Target sequence, a PF08922 domain protein from Leptospira: MNSVTIQFQATVWIYPGKGGWHFLTLPVKISKEIRTILDKTHRSWGMIPVLAKIGITSWNTSIFPEKNSIKYVLPLKANVRKKEKITVNQKVRVSITIQF

Starting binder, an 87-residue minibinder: SMKEILEEIMEFLAVAALSVEQGAEESTILMILKAAENKAKANGLFIEEAKKHMEAVKKALSEKNFAQTKQNIQDLLDYLEEKFGGQ

Modelled complex:
Amino acid sequence: MNSVTIQFQATVWIYPGKGGWHFLTLPVKISKEIRTILDKTHRSWGMIPVLAKIGITSWNTSIFPEKNSIKYVLPLKANVRKKEKITVNQKVRVSITIQF
Amino acid sequence: SMKEILEEIMEFLAVAALSVEQGAEESTILMILKAAENKAKANGLFIEEAKKHMEAVKKALSEKNFAQTKQNIQDLLDYLEEKFGGQ
Repeated sequence: MNSVTIQFQATVWIYPGKGGWHFLTLPVKISKEIRTILDKTHRSWGMIPVLAKIGITSWNTSIFPEKNSIKYVLPLKANVRKKEKITVNQKVRVSITIQF
Repeated sequence: SMKEILEEIMEFLAVAALSVEQGAEESTILMILKAAENKAKANGLFIEEAKKHMEAVKKALSEKNFAQTKQNIQDLLDYLEEKFGGQ
């Protein structure tokens, strides 16, 4: 399989600090699915490049493992937030495409 | 594009700062910092001043000065945005 596309909903949160970086936390079920695929393809559970999409906007980024959790986080850059009118605490529908 | 490359580098750095805040292992933080560094090197963005900032990040991290590590990452983000982001 060359790629997998996974859809989920997540609520936008903000990292407290300068810059106002926004993130999404992937649900546990989705994070477990990703880890299972990584195991089957003999890849580590580290950061994973993805093509992310919200609404009509797609962008290249990565998902990152969260400390002491099976979950991944997805950074949500400012130009995507502007184009899709996304604000903190908003629930958004996201798709990510991963090459395996 | 160079703008997309810069944004990816800055994303890695923001995640590194988050990882410091969460108390991640030093090796995990260094792996993320290395990803940012390698992306910058591959695209001609790891110039002398950026290198100085990154070394300051790594030094504070090695000293386990996590407050300073986070500040130094923010300083590097600010530098990259000011130097390369105003297009």

The site lay across the target's strands and neighbouring loops and was rich in aromatic side chains. Binder helix 1 covered most of it: M10, E11 and A14 rested against target W21, F12 against target M47 and F64, V15 against target F23 and F64, and L18 against target W13, Y15 and F23. Helix 2 reached target M47, and helix 4 reached target K18. Every effect on binding described here, like every structure, was computed rather than measured.

Round 1 tried M10→E + E11→L, and predicted binding was weaker than for the starting design. Both helix 1 residues had touched target W21, with E11 also contacting target P75 and hydrogen bonding to target T61. The variant could not be placed reliably on the target. A carboxylate may be a poor substitute for methionine against an indole ring, though the two replacements were not separated here.

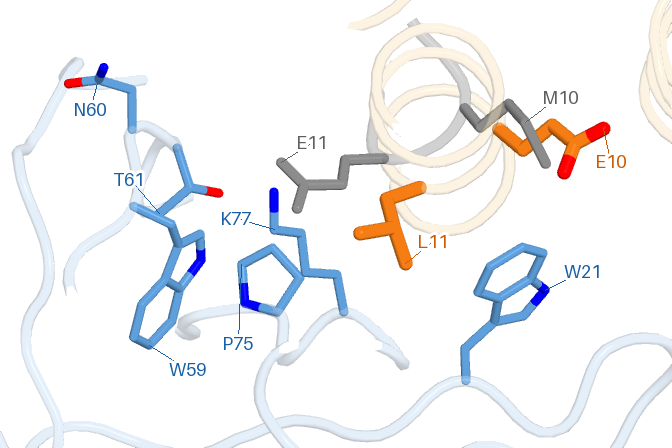
M10→E + E11→L near target W21, T61 and P75, with old side chains gray, new ones orange and target residues blue. Only one of the repeated predictions is pictured each time, with dashes for its possible hydrogen bonds; the text goes by what most predictions agree on, which may be fewer bonds.

In round 2, Q22→S + L77→F gave a poorer predicted binder. On helix 1, serine only grazed the target loop around E66 and K67, as glutamine had. On helix 4, L77 had brushed target W21, whereas F77 leaned on target K18. Binder M31 gained contact with target G46 and M47, and binder D78 with target K18, but binder F12 left target M47 and binder E21 left target Y15. The helix 1 losses may have outweighed the gains.

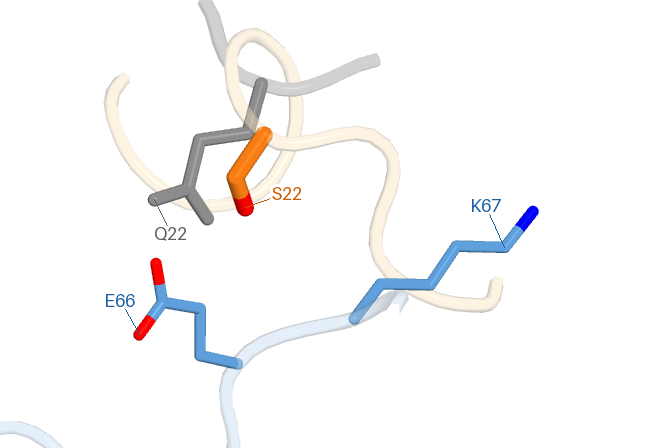
Q22→S beside target E66 and K67.

With E11→K + E21→P in round 3, the modelled interface deteriorated sharply. Binder E11 had hydrogen bonded to target T61 and binder E21 had rested on target Y15, but no dependable arrangement emerged for their successors. Lysine reverses the charge near target K77, and proline can distort a helix, so either could have been responsible.

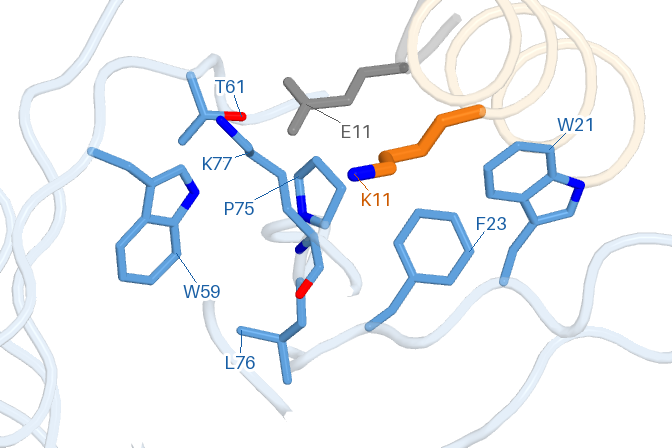
E11→K among target W21, T61, P75 and K77.

Round 4, E11→L + A17→S, left predicted binding about the same. Leucine gave up the hydrogen bond to target T61, but stayed against target W21 and P75 and reached target K77. Serine kept alanine's packing and backbone hydrogen bond with target Y15 and added another bond to it. Binder E7 engaged target K77 and A78, and binder Q22 bonded to target E66, while binder E21 lost target Y15. The bond to target T61 thus seemed dispensable, at least alongside these gains. The starting design remained the current lead.

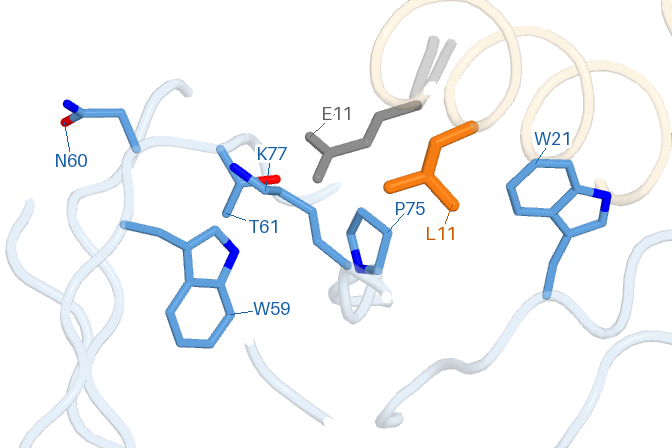
E11→L with target W21, T61, P75 and K77.

E21→R + Q74→I, in round 5, was predicted to destabilize the complex. The original residues had touched target Y15 and K18 respectively, and the variant's position was too uncertain to read new contacts. Reversing one charge and removing a polar group beside a lysine may have suited this edge of the site poorly.

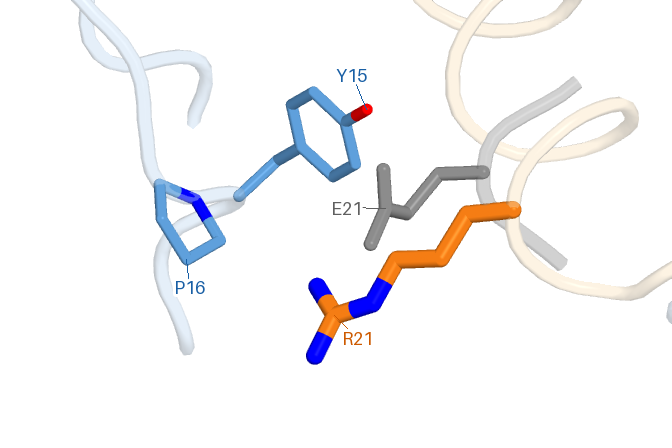
E21→R next to target Y15 and P16.

Round 6 combined F12→M + G23→I, and predicted binding weakened. Binder F12 had lain against target M47 and F64, while G23, in the loop after helix 1, had made a backbone hydrogen bond to target K67. No trustworthy model of the new complex was obtained. Losing the ring could have cost packing, and branched isoleucine may have resisted a turn that glycine makes easily.

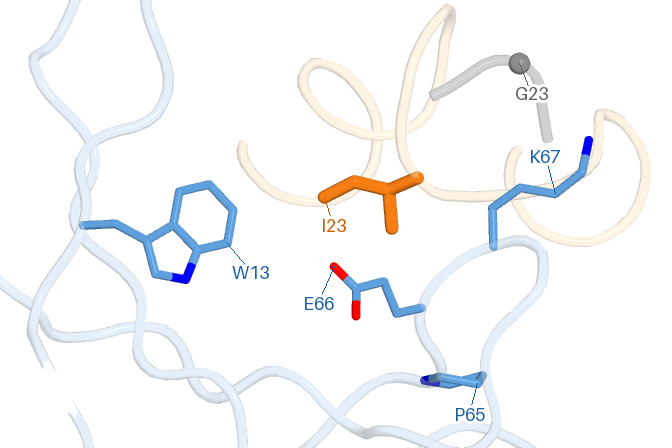
G23→I, laid onto the earlier design's pose, near target W13, P65, E66 and K67.

In round 7, E7→H + Q22→D made a far poorer predicted binder. Both helix 1 positions had been peripheral, with E7 skimming target K77 and N79, and Q22 skimming target E66 and K67. The variant found no clear placement, and such light contacts did not explain so large an effect.

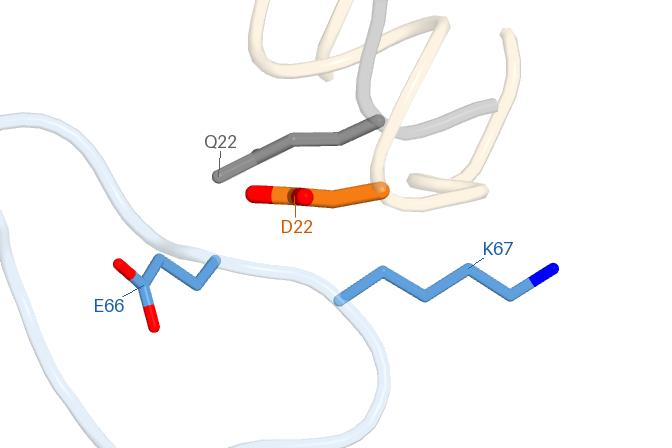
Q22→D beside target E66 and K67.

Under E8→I + E11→M in round 8, the modelled interface deteriorated. Binder E8 had only just reached target N60, whereas binder E11 had sat among target W21, T61 and P75. The new contacts could not be assigned with confidence. Since round 4 had tolerated a nonpolar residue at 11, the cost may have come from position 8 or from removing both acids together.

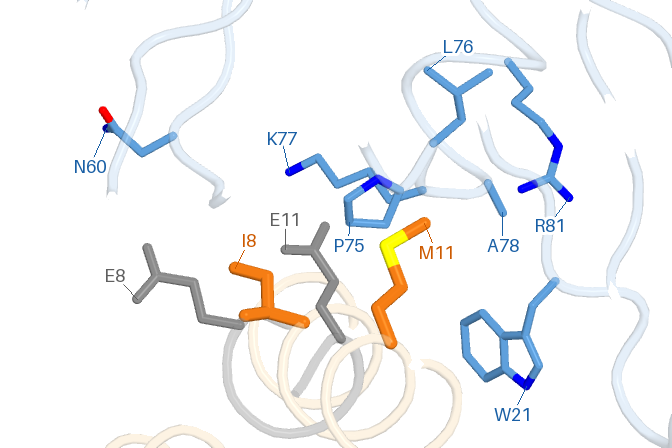
E8→I + E11→M near target W21, N60, P75 and K77.

Round 9 placed Q74→Y + L77→F on helix 4, with essentially no change in predicted binding. Tyrosine kept glutamine's contact with target K18 and hydrogen bonded to target Y15. Phenylalanine settled against target W21, which leucine had merely brushed. Binder E7 and M31 also picked up target K77 and G46 respectively. The extra contacts brought no evident advantage, and neither replacement was kept.

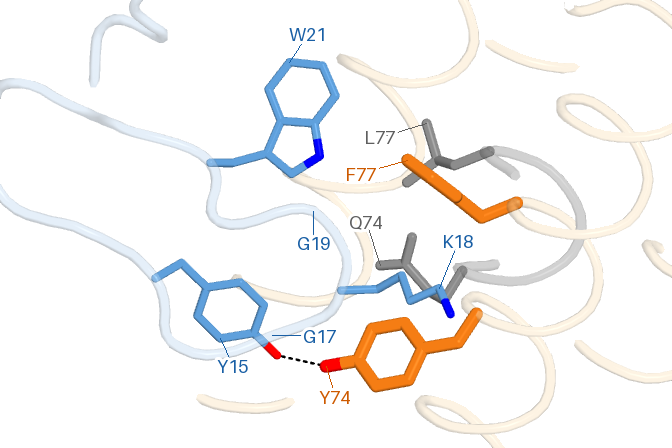
Q74→Y + L77→F with target Y15, K18 and W21.

A35→L + Q74→K followed in round 10 and weakened predicted binding. Binder A35, on helix 2, had touched target M47, and binder Q74 had touched target K18. With no reliable structure for the variant, crowding by the larger leucine and repulsion between the two lysines were both only possibilities.

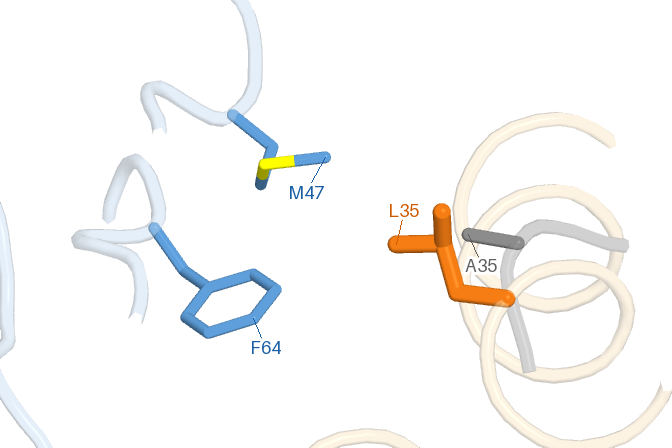
A35→L beside target M47 and F64.

Round 11, Q74→D + G86→N, was predicted to leave the complex about as stable as before. Aspartate lay against target K18 as glutamine had, and binder D78 joined it there. Position 86, in the binder's tail, had no lasting contact with the target in either form. The starting design was still the current lead.

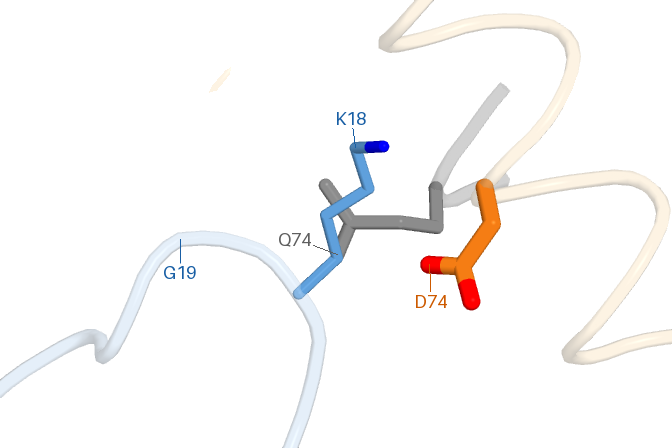
Q74→D beside target K18 and G19.

In round 12, E21→D + Q74→D made predicted binding stronger. Near the end of helix 1, the shorter acid kept glutamate's packing against target Y15 and added a hydrogen bond to it, while position 74 stayed on target K18. Because Q74→D had been part of a neutral pair in round 11, D21 was the likelier contributor, perhaps by holding its carboxylate at a better distance from the tyrosine. Both replacements entered the current lead.

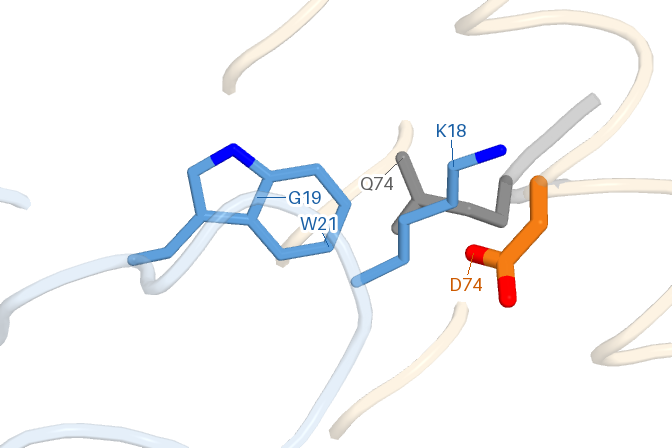
Q74→D with target K18, G19 and W21.

Round 13 added A14→L + Q22→I, which was predicted to destabilize the complex severely. Binder A14 had sat directly against target W21, while binder Q22 had hardly met target E66 and K67. The variant had no convincing placement. Leucine may have been too large for the space beside the tryptophan, although a cost from I22 could not be excluded.

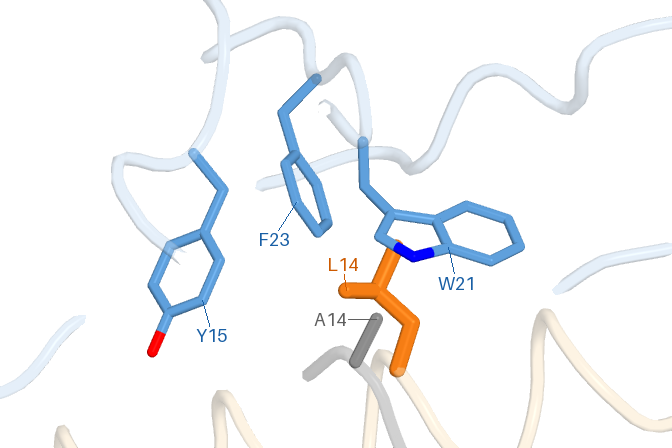
A14→L among target Y15, W21 and F23.

E4→F + A17→F yielded a poorer predicted binder in round 14. Binder E4 had made no consistent contact, and F4 only grazed target K77 and N79. F17 still touched target Y15 but lacked alanine's backbone hydrogen bond to it. That loss, or a largely unused hydrophobic ring at position 4, could account for the result.

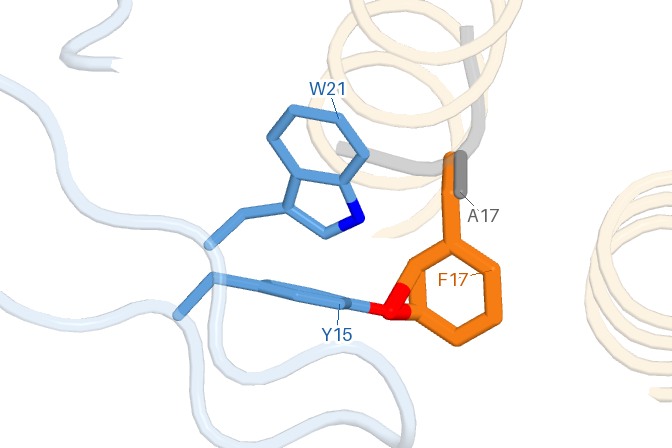
A17→F near target Y15 and W21.

Round 15 introduced A24→H + T28→Y, and the modelled interface improved greatly. In the loop after helix 1, alanine had scarcely reached target K67. Histidine lay against target P65 and K67 and hydrogen bonded to the backbone of both. On helix 2, tyrosine reached target P65, where threonine had had no steady partner. Binder V15 also gained target P75, while binder A35 lost target M47. Together the larger side chains appeared to secure a lightly used edge of the site, where exposed backbone offers hydrogen bonds and proline offers a surface for rings. Both were carried into the current lead.

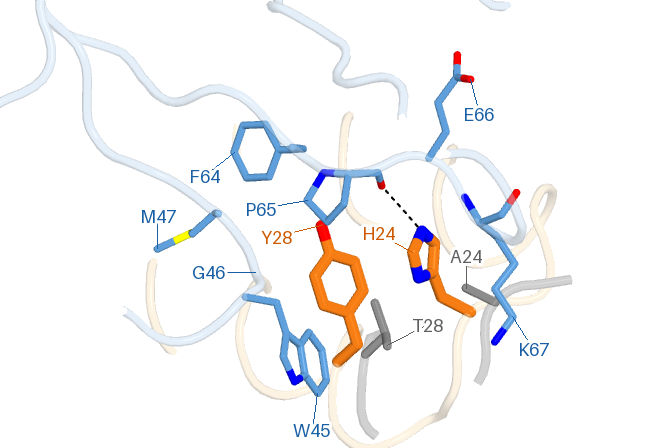
A24→H + T28→Y with target M47, F64, P65 and K67.

With F12→W + V15→L in round 16, predicted binding was far weaker. Tryptophan kept phenylalanine's contacts with target M47 and F64. Valine had touched target F23, F64 and P75, but leucine retained only F64. Binder I32 also lost target F64, though binder E11 gained target K77. Larger residues making fewer contacts suggested an overfilled centre.

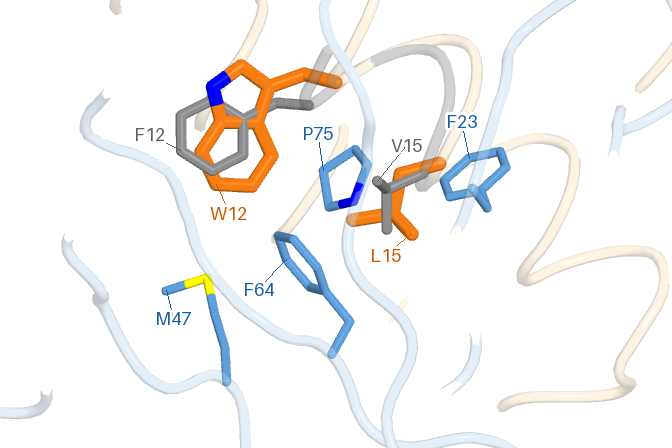
F12→W + V15→L among target F23, M47, F64 and P75.

Round 17, D21→N + D74→L, was predicted to destabilize the complex. Asparagine stayed against target Y15 without aspartate's hydrogen bond. Leucine left target K18 and only brushed target Y15. Carboxylates plausibly suited both partners better, as a stronger hydrogen bond acceptor for the tyrosine and an opposite charge for the lysine.

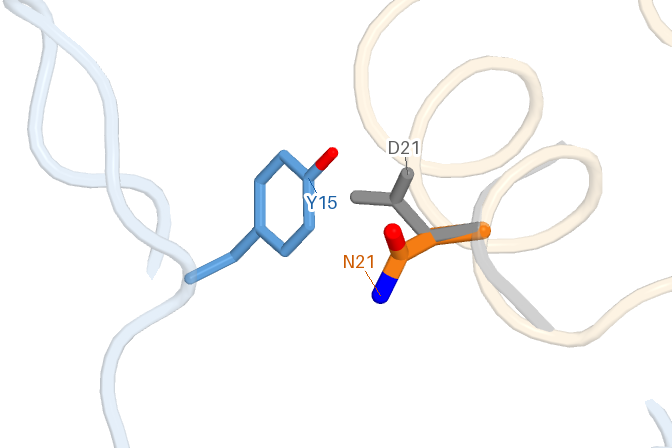
D21→N beside target Y15.

In round 18, V15→M + Y28→F made the modelled interface deteriorate. Methionine kept valine's contacts with target F64 and P75 but traded target F23 for M47. Phenylalanine stayed on target P65 and also reached target F64. Around that target ring, binder L18 gained contact while binder F12 and I32 lost it. As in round 16, a larger residue at 15 coincided with the loss of target F23, suggesting a poorer fit, although the missing hydroxyl at 28 may also have mattered.

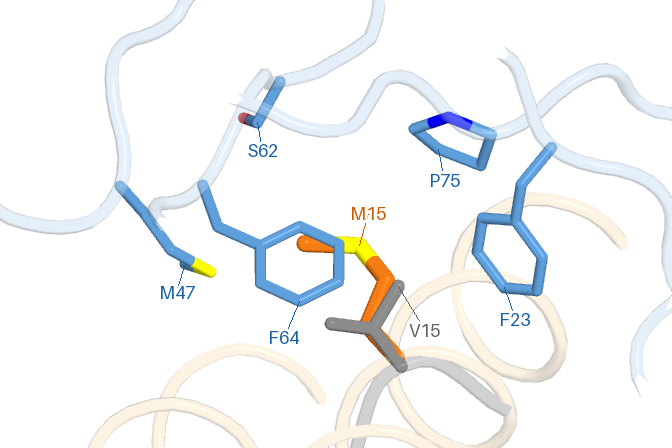
V15→M among target F23, M47, F64 and P75.

M10→A + A17→Q produced a better predicted binder in round 19. Alanine still touched target W21, as methionine had, and glutamine preserved both the packing and the backbone hydrogen bond with target Y15. Binder E7 gained target W21, perhaps using room the methionine had vacated, while binder V15 lost target P75 and binder I32 lost target F64. These mixed changes did not clearly explain the gain. The pair joined the current lead.

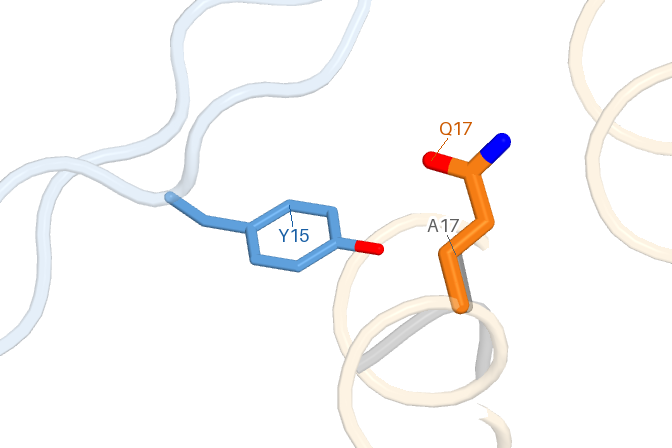
A17→Q beside target Y15.

The best design overall came from round 19. It carried M10→A + A17→Q + E21→D + A24→H + T28→Y + Q74→D, its interface was modelled with confidence, and its predicted binding was far stronger than that of the start.

Final binder: SMKEILEEIAEFLAVAQLSVDQGHEESYILMILKAAENKAKANGLFIEEAKKHMEAVKKALSEKNFAQTKQNIDDLLDYLEEKFGGQ

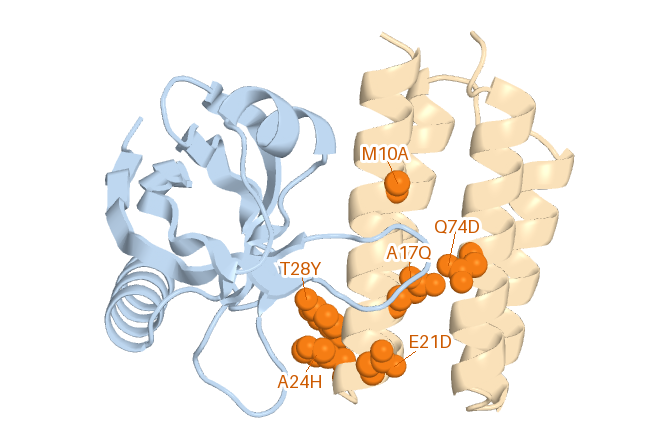
The whole final complex, with the target pale blue, the binder pale orange and side chains that differ from the start as orange spheres.

Against this target, the predictions favored a helix fitted closely to the aromatic face. Small binder residues, A10 and A14, lay against target W21, while hydrophobic F12, V15 and L18 covered target M47, F64, F23 and W13. Polar groups surrounded that centre. Binder E7 bonded to the backbone of target A78 and N79, and binder E11 to target T61, though leucine was tolerated at 11 in one pairing. Target Y15 was best served by a backbone hydrogen bond from binder position 17 and an aspartate at 21. Target K18 met the binder acids D74 and D78, the latter in a salt bridge. The largest predicted gain came from pairing a hydrogen bonding ring at binder position 24 with an aromatic at 28, against target P65 and K67.

The predictions disfavored variants with extra bulk at binder positions 12, 14 or 15, positive charge at 11, 21 or 74, an acid at 10, proline in helix 1, or a branched residue in place of G23. Every variant that replaced binder Q22 also fared worse, despite its light contacts. Because replacements came in pairs, each of these cautions is an inference about the individual position.